# Designing a minibinder for a Pyrinomonas AIG2-like protein

The target is a gamma-glutamylcyclotransferase AIG2-like domain-containing protein from Pyrinomonas.

Target sequence: MKEHIFVYGTLRPECAPEEVKALIRGLSFVGQARVRGKLYDLGPYPGAVACDDESAEIRGDLFALPADRLRALDEYEGYDPRDERGSLFVRRRTIATLDDGQRIECWIYFYNGRVDAARLIPGGDYLDYLREKAGRR

Starting binder: RRRKFTKETIFAALRRFVRFGGSLSEESLEAHVAHFAEYGDEEYEELLREAIEEFKELYARDQ

Here is the predicted structure of the unmutated complex.
């Protein structure tokens, strides 16, 4: 009945500025989760890339949402389903693994540009990465 | 065949860059989208520069 969306970057509640929070406001938080893939530092935001490496994981949050909320998320991510090749991010199906081991089919936004010059985010965890970039005392 | 972003998509990338703290300087905007062009694709590199100039004009009007 409801769709699911896995968010790993600027849509995560800890990362979203107020104007972005409206996109996730009212969505039902399901839990923290992991999705197969590699996460890259694209500057002020990250991007996920699909890969076959079973050990590569991205950490993020899983939300349940009505399907009609996907249009606003697509707009935010620069995804045009009528022109996927020209889109900044593309929405794809994947499987999220919750911390309790439950597996849920969901949507994810994969970055559609090149990453050959981008820094790989170790562990696929953008929040940990931001904390390390900010420096710790 | 290759992922050549349209001007509309380049605008979306630049908007996102600035939204999350990227500088509006031409140098900074260029650096962010430089990887959209393959090396030596001069026509597309020119399109990127034109898109940046248009983006800065549109952004200034919205202030």

Every structure and every effect on binding described here comes from computation, not from an experiment.

1. What does A13Q do in the binder's first helix? Prediction: this design binds worse than the starting one. A13 rests against the target's L88, and with glutamine in its place the binder cannot be positioned reliably. A longer, polar side chain may be a poor fit against that leucine, though this is only an inference.

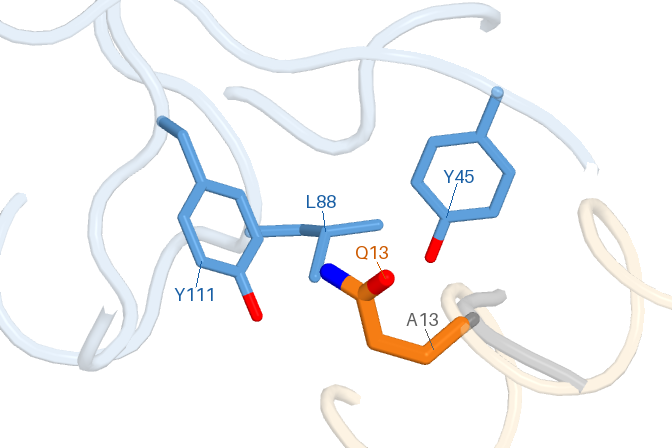
A13Q laid onto the starting pose near target Y45, L88 and Y111, with the old side chain in gray, the new one in orange and target residues in blue. Throughout, dashed lines are the polar contacts of just the one model drawn; the description keeps to bonds found in a majority of the models.

2. How does F5L fare in the binder's N-terminal loop? Prediction: computed binding goes down. F5 lies against the target's G86, S87, L88 and N112, while the leucine version has no dependable pose. Leucine is still hydrophobic, but it may lack the broad, flat face needed to cover these loop residues. The starting design remains the current lead.

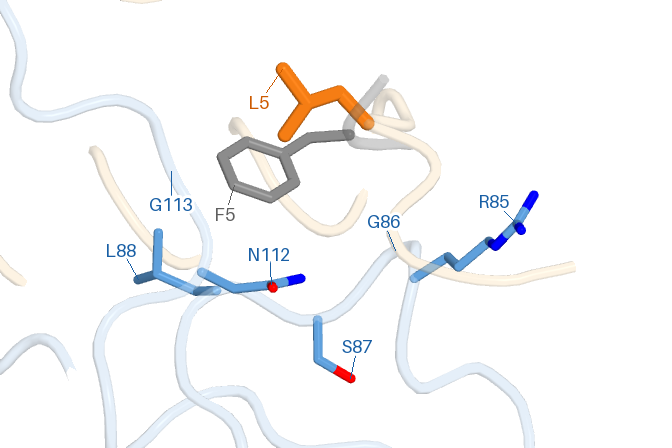
F5L laid onto the starting pose, with target R85, G86, S87, L88, N112 and G113.

3. What about T9H in the first helix together with H32I in the second? Prediction: the pair scores below the current lead. T9 hydrogen-bonds to the backbone of target G86 and touches L88, and H32 both leans on target Y45 and hydrogen-bonds to it. Histidine adds bulk at position 9, and isoleucine has no polar group to offer Y45. The new pose is uncertain, and either change could be responsible.

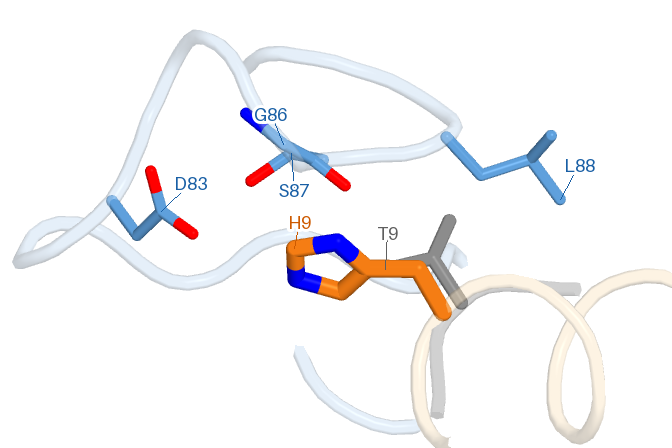
T9H laid onto the starting pose, beside target D83, G86, S87 and L88.

4. What happens with R16K in the first helix and H35D in the second? Prediction: the design binds better, and it becomes the current lead. R16 touches the target's Y45, Y76 and F89, hydrogen-bonds to the Y76 backbone and forms a salt bridge with E77. The pose shifts, and K16 keeps just the Y45 contact and the salt bridge, so positive charge still meets the acidic E77. H35 only grazes target Y111 and R114, and D35 is similarly marginal beside R114 and A117. An acid might suit the neighborhood of R114, but neither change can be credited alone.

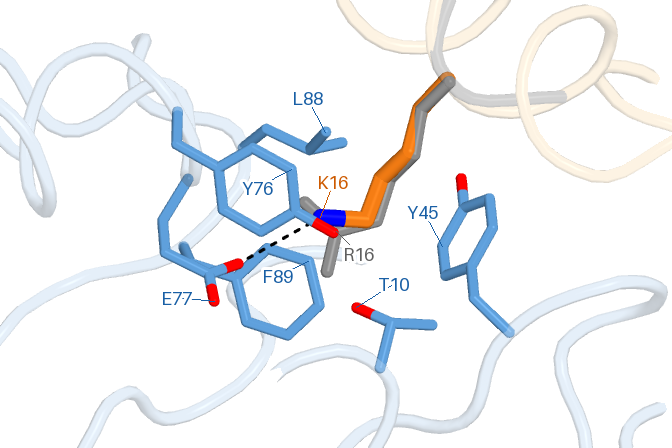
R16K with target T10, Y45, Y76, E77, L88 and F89.

5. How does the new lead respond to F5L plus L58E, in the third helix? Prediction: it is expected to be a weaker binder. F5 now sits against target S87, L88, N112 and G113, whereas L58 has no lasting contact with the target. The variant's placement is unclear. Losing the ring is a plausible cause, given design 2, but a charge at position 58 could also disturb the binder's own fold.

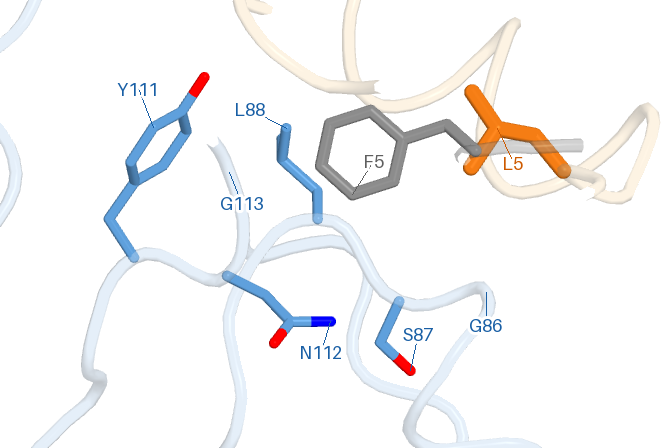
F5L among target G86, S87, L88, Y111, N112 and G113.

6. Does R2Y, near the binder's N terminus, make a difference? Prediction: binding is worse than for the current lead. Neither the arginine nor the tyrosine stays in contact with the target. The swap trades a positive charge for an aromatic ring, but the contacts do not explain the drop.

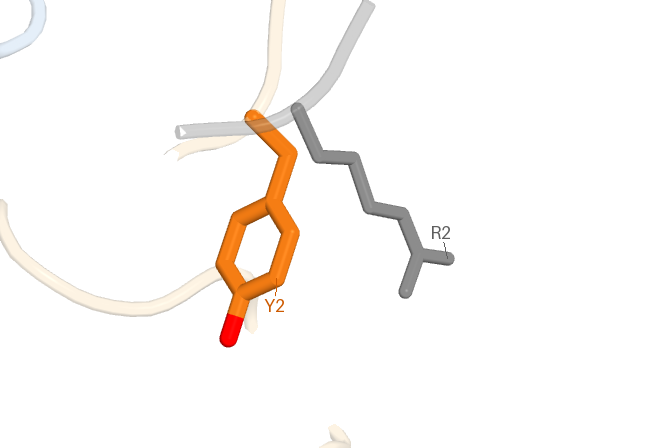
R2Y, with no target residue close enough to draw.

7. What does F5L do by itself in the current lead? Prediction: computed binding falls sharply. The phenylalanine spans target S87, L88, N112 and G113, and with leucine the complex has no well-defined arrangement. This time the effect belongs to position 5 alone, which suggests that the size and shape of the ring matter beyond simple hydrophobicity.

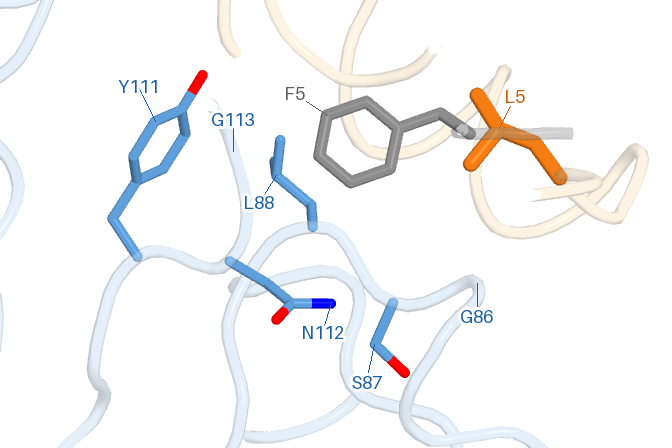
F5L on its own, with target G86, S87, L88, Y111, N112 and G113.

8. And H32M, in the second helix? Prediction: the design scores far below the current lead. H32 meets target Y45 through both close packing and a hydrogen bond, and the methionine variant cannot be placed with confidence. Methionine is flexible and a poor hydrogen-bond partner, so it probably cannot stand in for a rigid, polar ring.

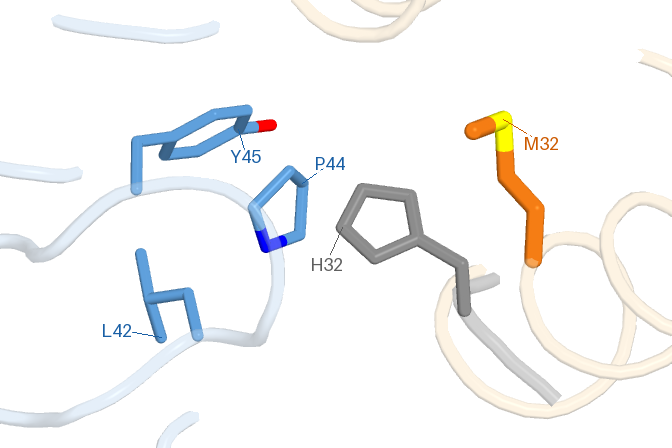
H32M beside target L42, P44 and Y45.

9. What comes of pairing R19M, in the first helix, with E38S, in a binder loop? Prediction: this is a weaker binder than the current lead. R19 lies against target Y76, and E38 just brushes target R114. Both changes remove a charge, but with two changes and no reliable pose, the loss cannot be assigned to either.

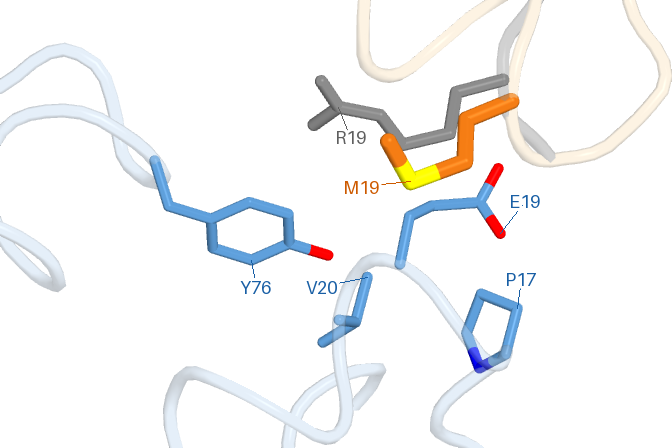
R19M near target P17, E19, V20 and Y76.

10. How does R61A, near the end of the third helix, turn out? Prediction: computed binding goes up, and this design takes over as the current lead. Position 61 has no persistent target contact before or after. The only new feature is that binder R2 comes close to target R114, a meeting of like charges that would hardly be expected to help. Alanine favors helices, so an indirect effect is possible, but the contacts leave the gain unexplained.

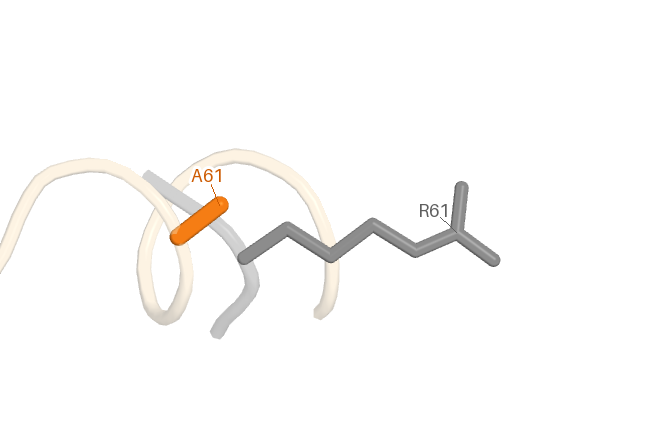
R61A, with no target residue within drawing distance.

11. What if F5L is combined with F20A, in the first helix? Prediction: the design binds far worse. In the current lead, F5 touches target L88, N112 and G113, while F20 nestles against T10, P17, P44 and Y76. Aromatic rings suit proline-rich surfaces like the one around F20, and alanine would leave much of it uncovered. Still, the variant's pose is unresolved, and F5L alone gave a large drop in design 7, so the cost of F20A is unknown.

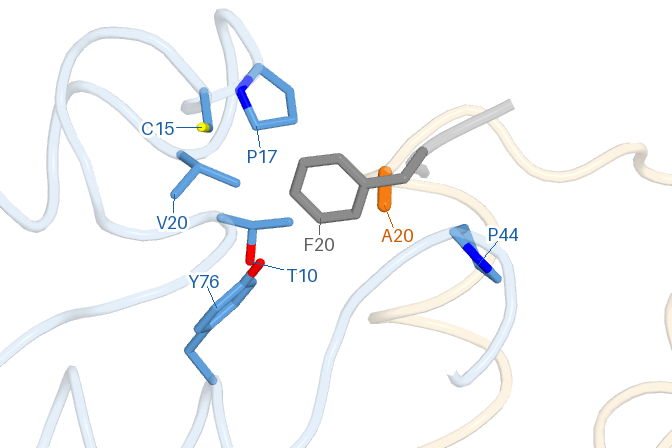
F20A among target T10, C15, P17, V20, P44 and Y76.

12. What is the effect of T9A, in the first helix? Prediction: the design is a much stronger binder, and it becomes the current lead. T9 touches target S87 and L88 and hydrogen-bonds to the G86 backbone. A9 gives up that bond but keeps the packing. Meanwhile binder T6 settles against G86 and forms hydrogen bonds to its backbone, including a backbone-to-backbone link. The smaller side chain seems to let the binder's loop meet the target's more closely, which would also fit the drop in design 3, where position 9 grew.

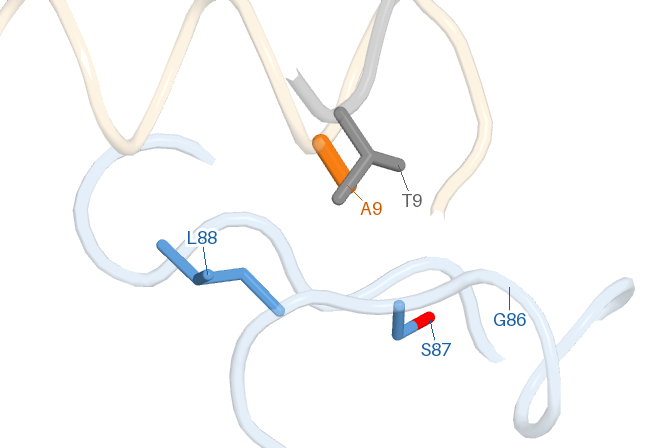
T9A next to target G86, S87 and L88.

13. How does H32M fare now that A9 is in place? Prediction: computed binding drops steeply. Here H32 hydrogen-bonds to the backbone of target G43 as well as to Y45, and it rests against that tyrosine. M32 keeps no consistent contact with the target. Binder K16 picks up a hydrogen bond to the Y76 backbone, but this apparently cannot make up for losing the histidine's polar anchor.

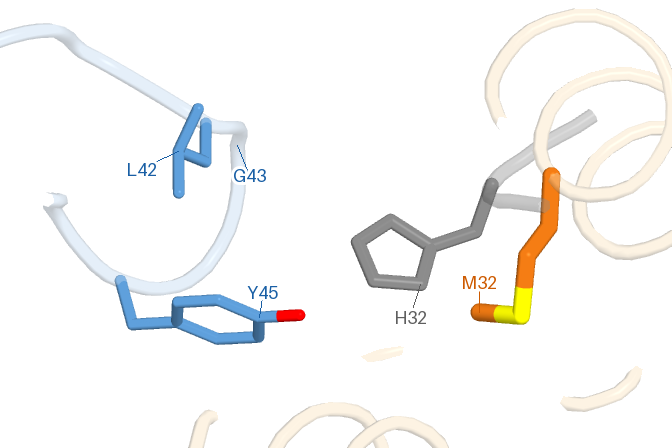
H32M with target L42, G43 and Y45.

14. What do R2Y and H32M do together? Prediction: they score far below the current lead. The backbone of R2 now hydrogen-bonds to target R85, and H32 engages G43 and Y45. With both replaced, no trustworthy pose emerges. H32M alone is enough for a large fall, so this design says little about position 2.

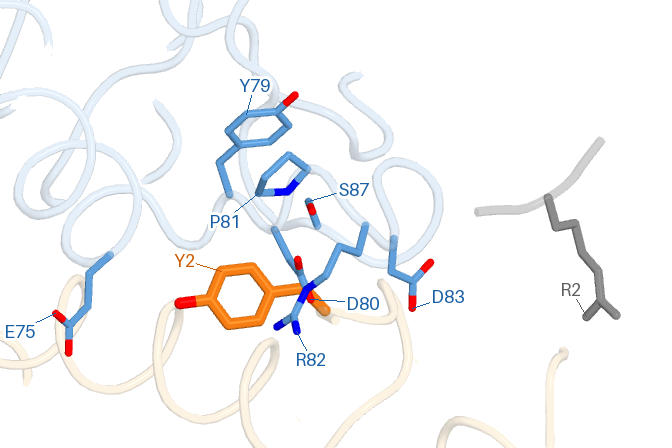
R2Y laid onto the current lead's pose, with target E75, Y79, D80, P81, R82, D83 and S87.

15. And R2Y alone in this background? Prediction: the design is expected to bind worse. The backbone hydrogen bond from position 2 to target R85 disappears, and Y2 makes only glancing contact with R114. Tyrosine has the same backbone groups, so the loop has presumably moved. That is unlikely to be the whole story, since the same change also lost ground in design 6, with no such bond to break.

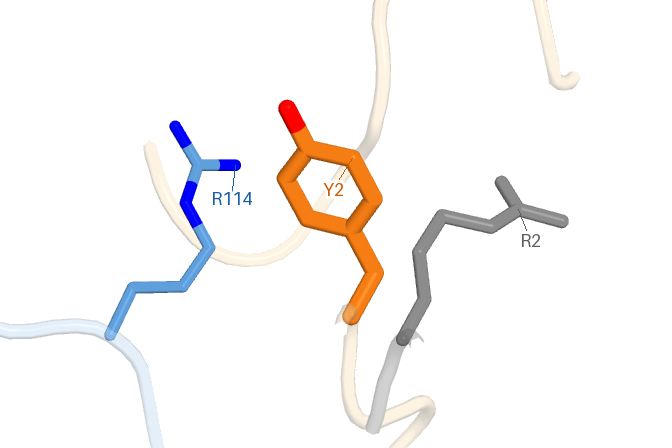
R2Y near target R114.

16. What does R19L do in the first helix? Prediction: computed binding is essentially unchanged, and the current lead stays. Binder R19 forms a salt bridge with target E19 and touches V20. L19 replaces these with packing against E19, and binder R2 gains contact with R114. The salt bridge appears dispensable, or else the new packing offsets its loss.

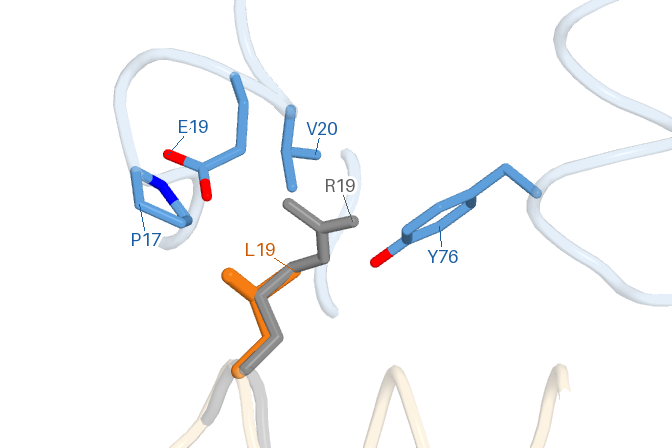
R19L with target P17, E19, V20 and Y76.

The best design overall is design 12, which carries T9A, R16K, H35D and R61A. It is predicted to bind far better than the starting binder, and its interface is modelled with confidence.

Final binder: RRRKFTKEAIFAALRKFVRFGGSLSEESLEAHVADFAEYGDEEYEELLREAIEEFKELYAADQ

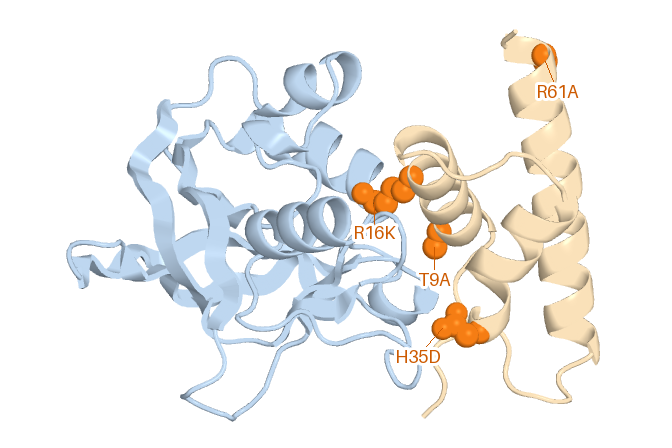
The final complex, with the target in pale blue, the binder in pale orange and the side chains that differ from the start as orange spheres.

So what does this target want from a binder? The predictions most clearly favor keeping two rings. F5 covers the target's S87, L88, Y111, N112 and G113, and H32 supplies hydrogen bonds to Y45 and the G43 backbone. Leucine at position 5 and methionine at position 32 each bring large predicted losses.

Facing target L88, the predictions favor small side chains, with alanine preferred to threonine at binder position 9 and to glutamine at 13. With A9 in place, binder T6 hydrogen-bonds to the backbone of target G86, while R3 bonds to N112 nearby. Position 2 does better with arginine than with tyrosine, for unclear reasons.

Farther along the first helix, K16 pairs with the target's acidic E77, though lysine is only tested together with D35. F17 and F20 cover target P44, with F20 also reaching T10 and P17, but neither is tested alone. Position 19 accepts arginine or leucine, and alanine is favored at 61, away from the interface. Above all, the predictions argue against replacing the rings at 5 and 32 with aliphatic side chains, and against adding bulk beside target L88.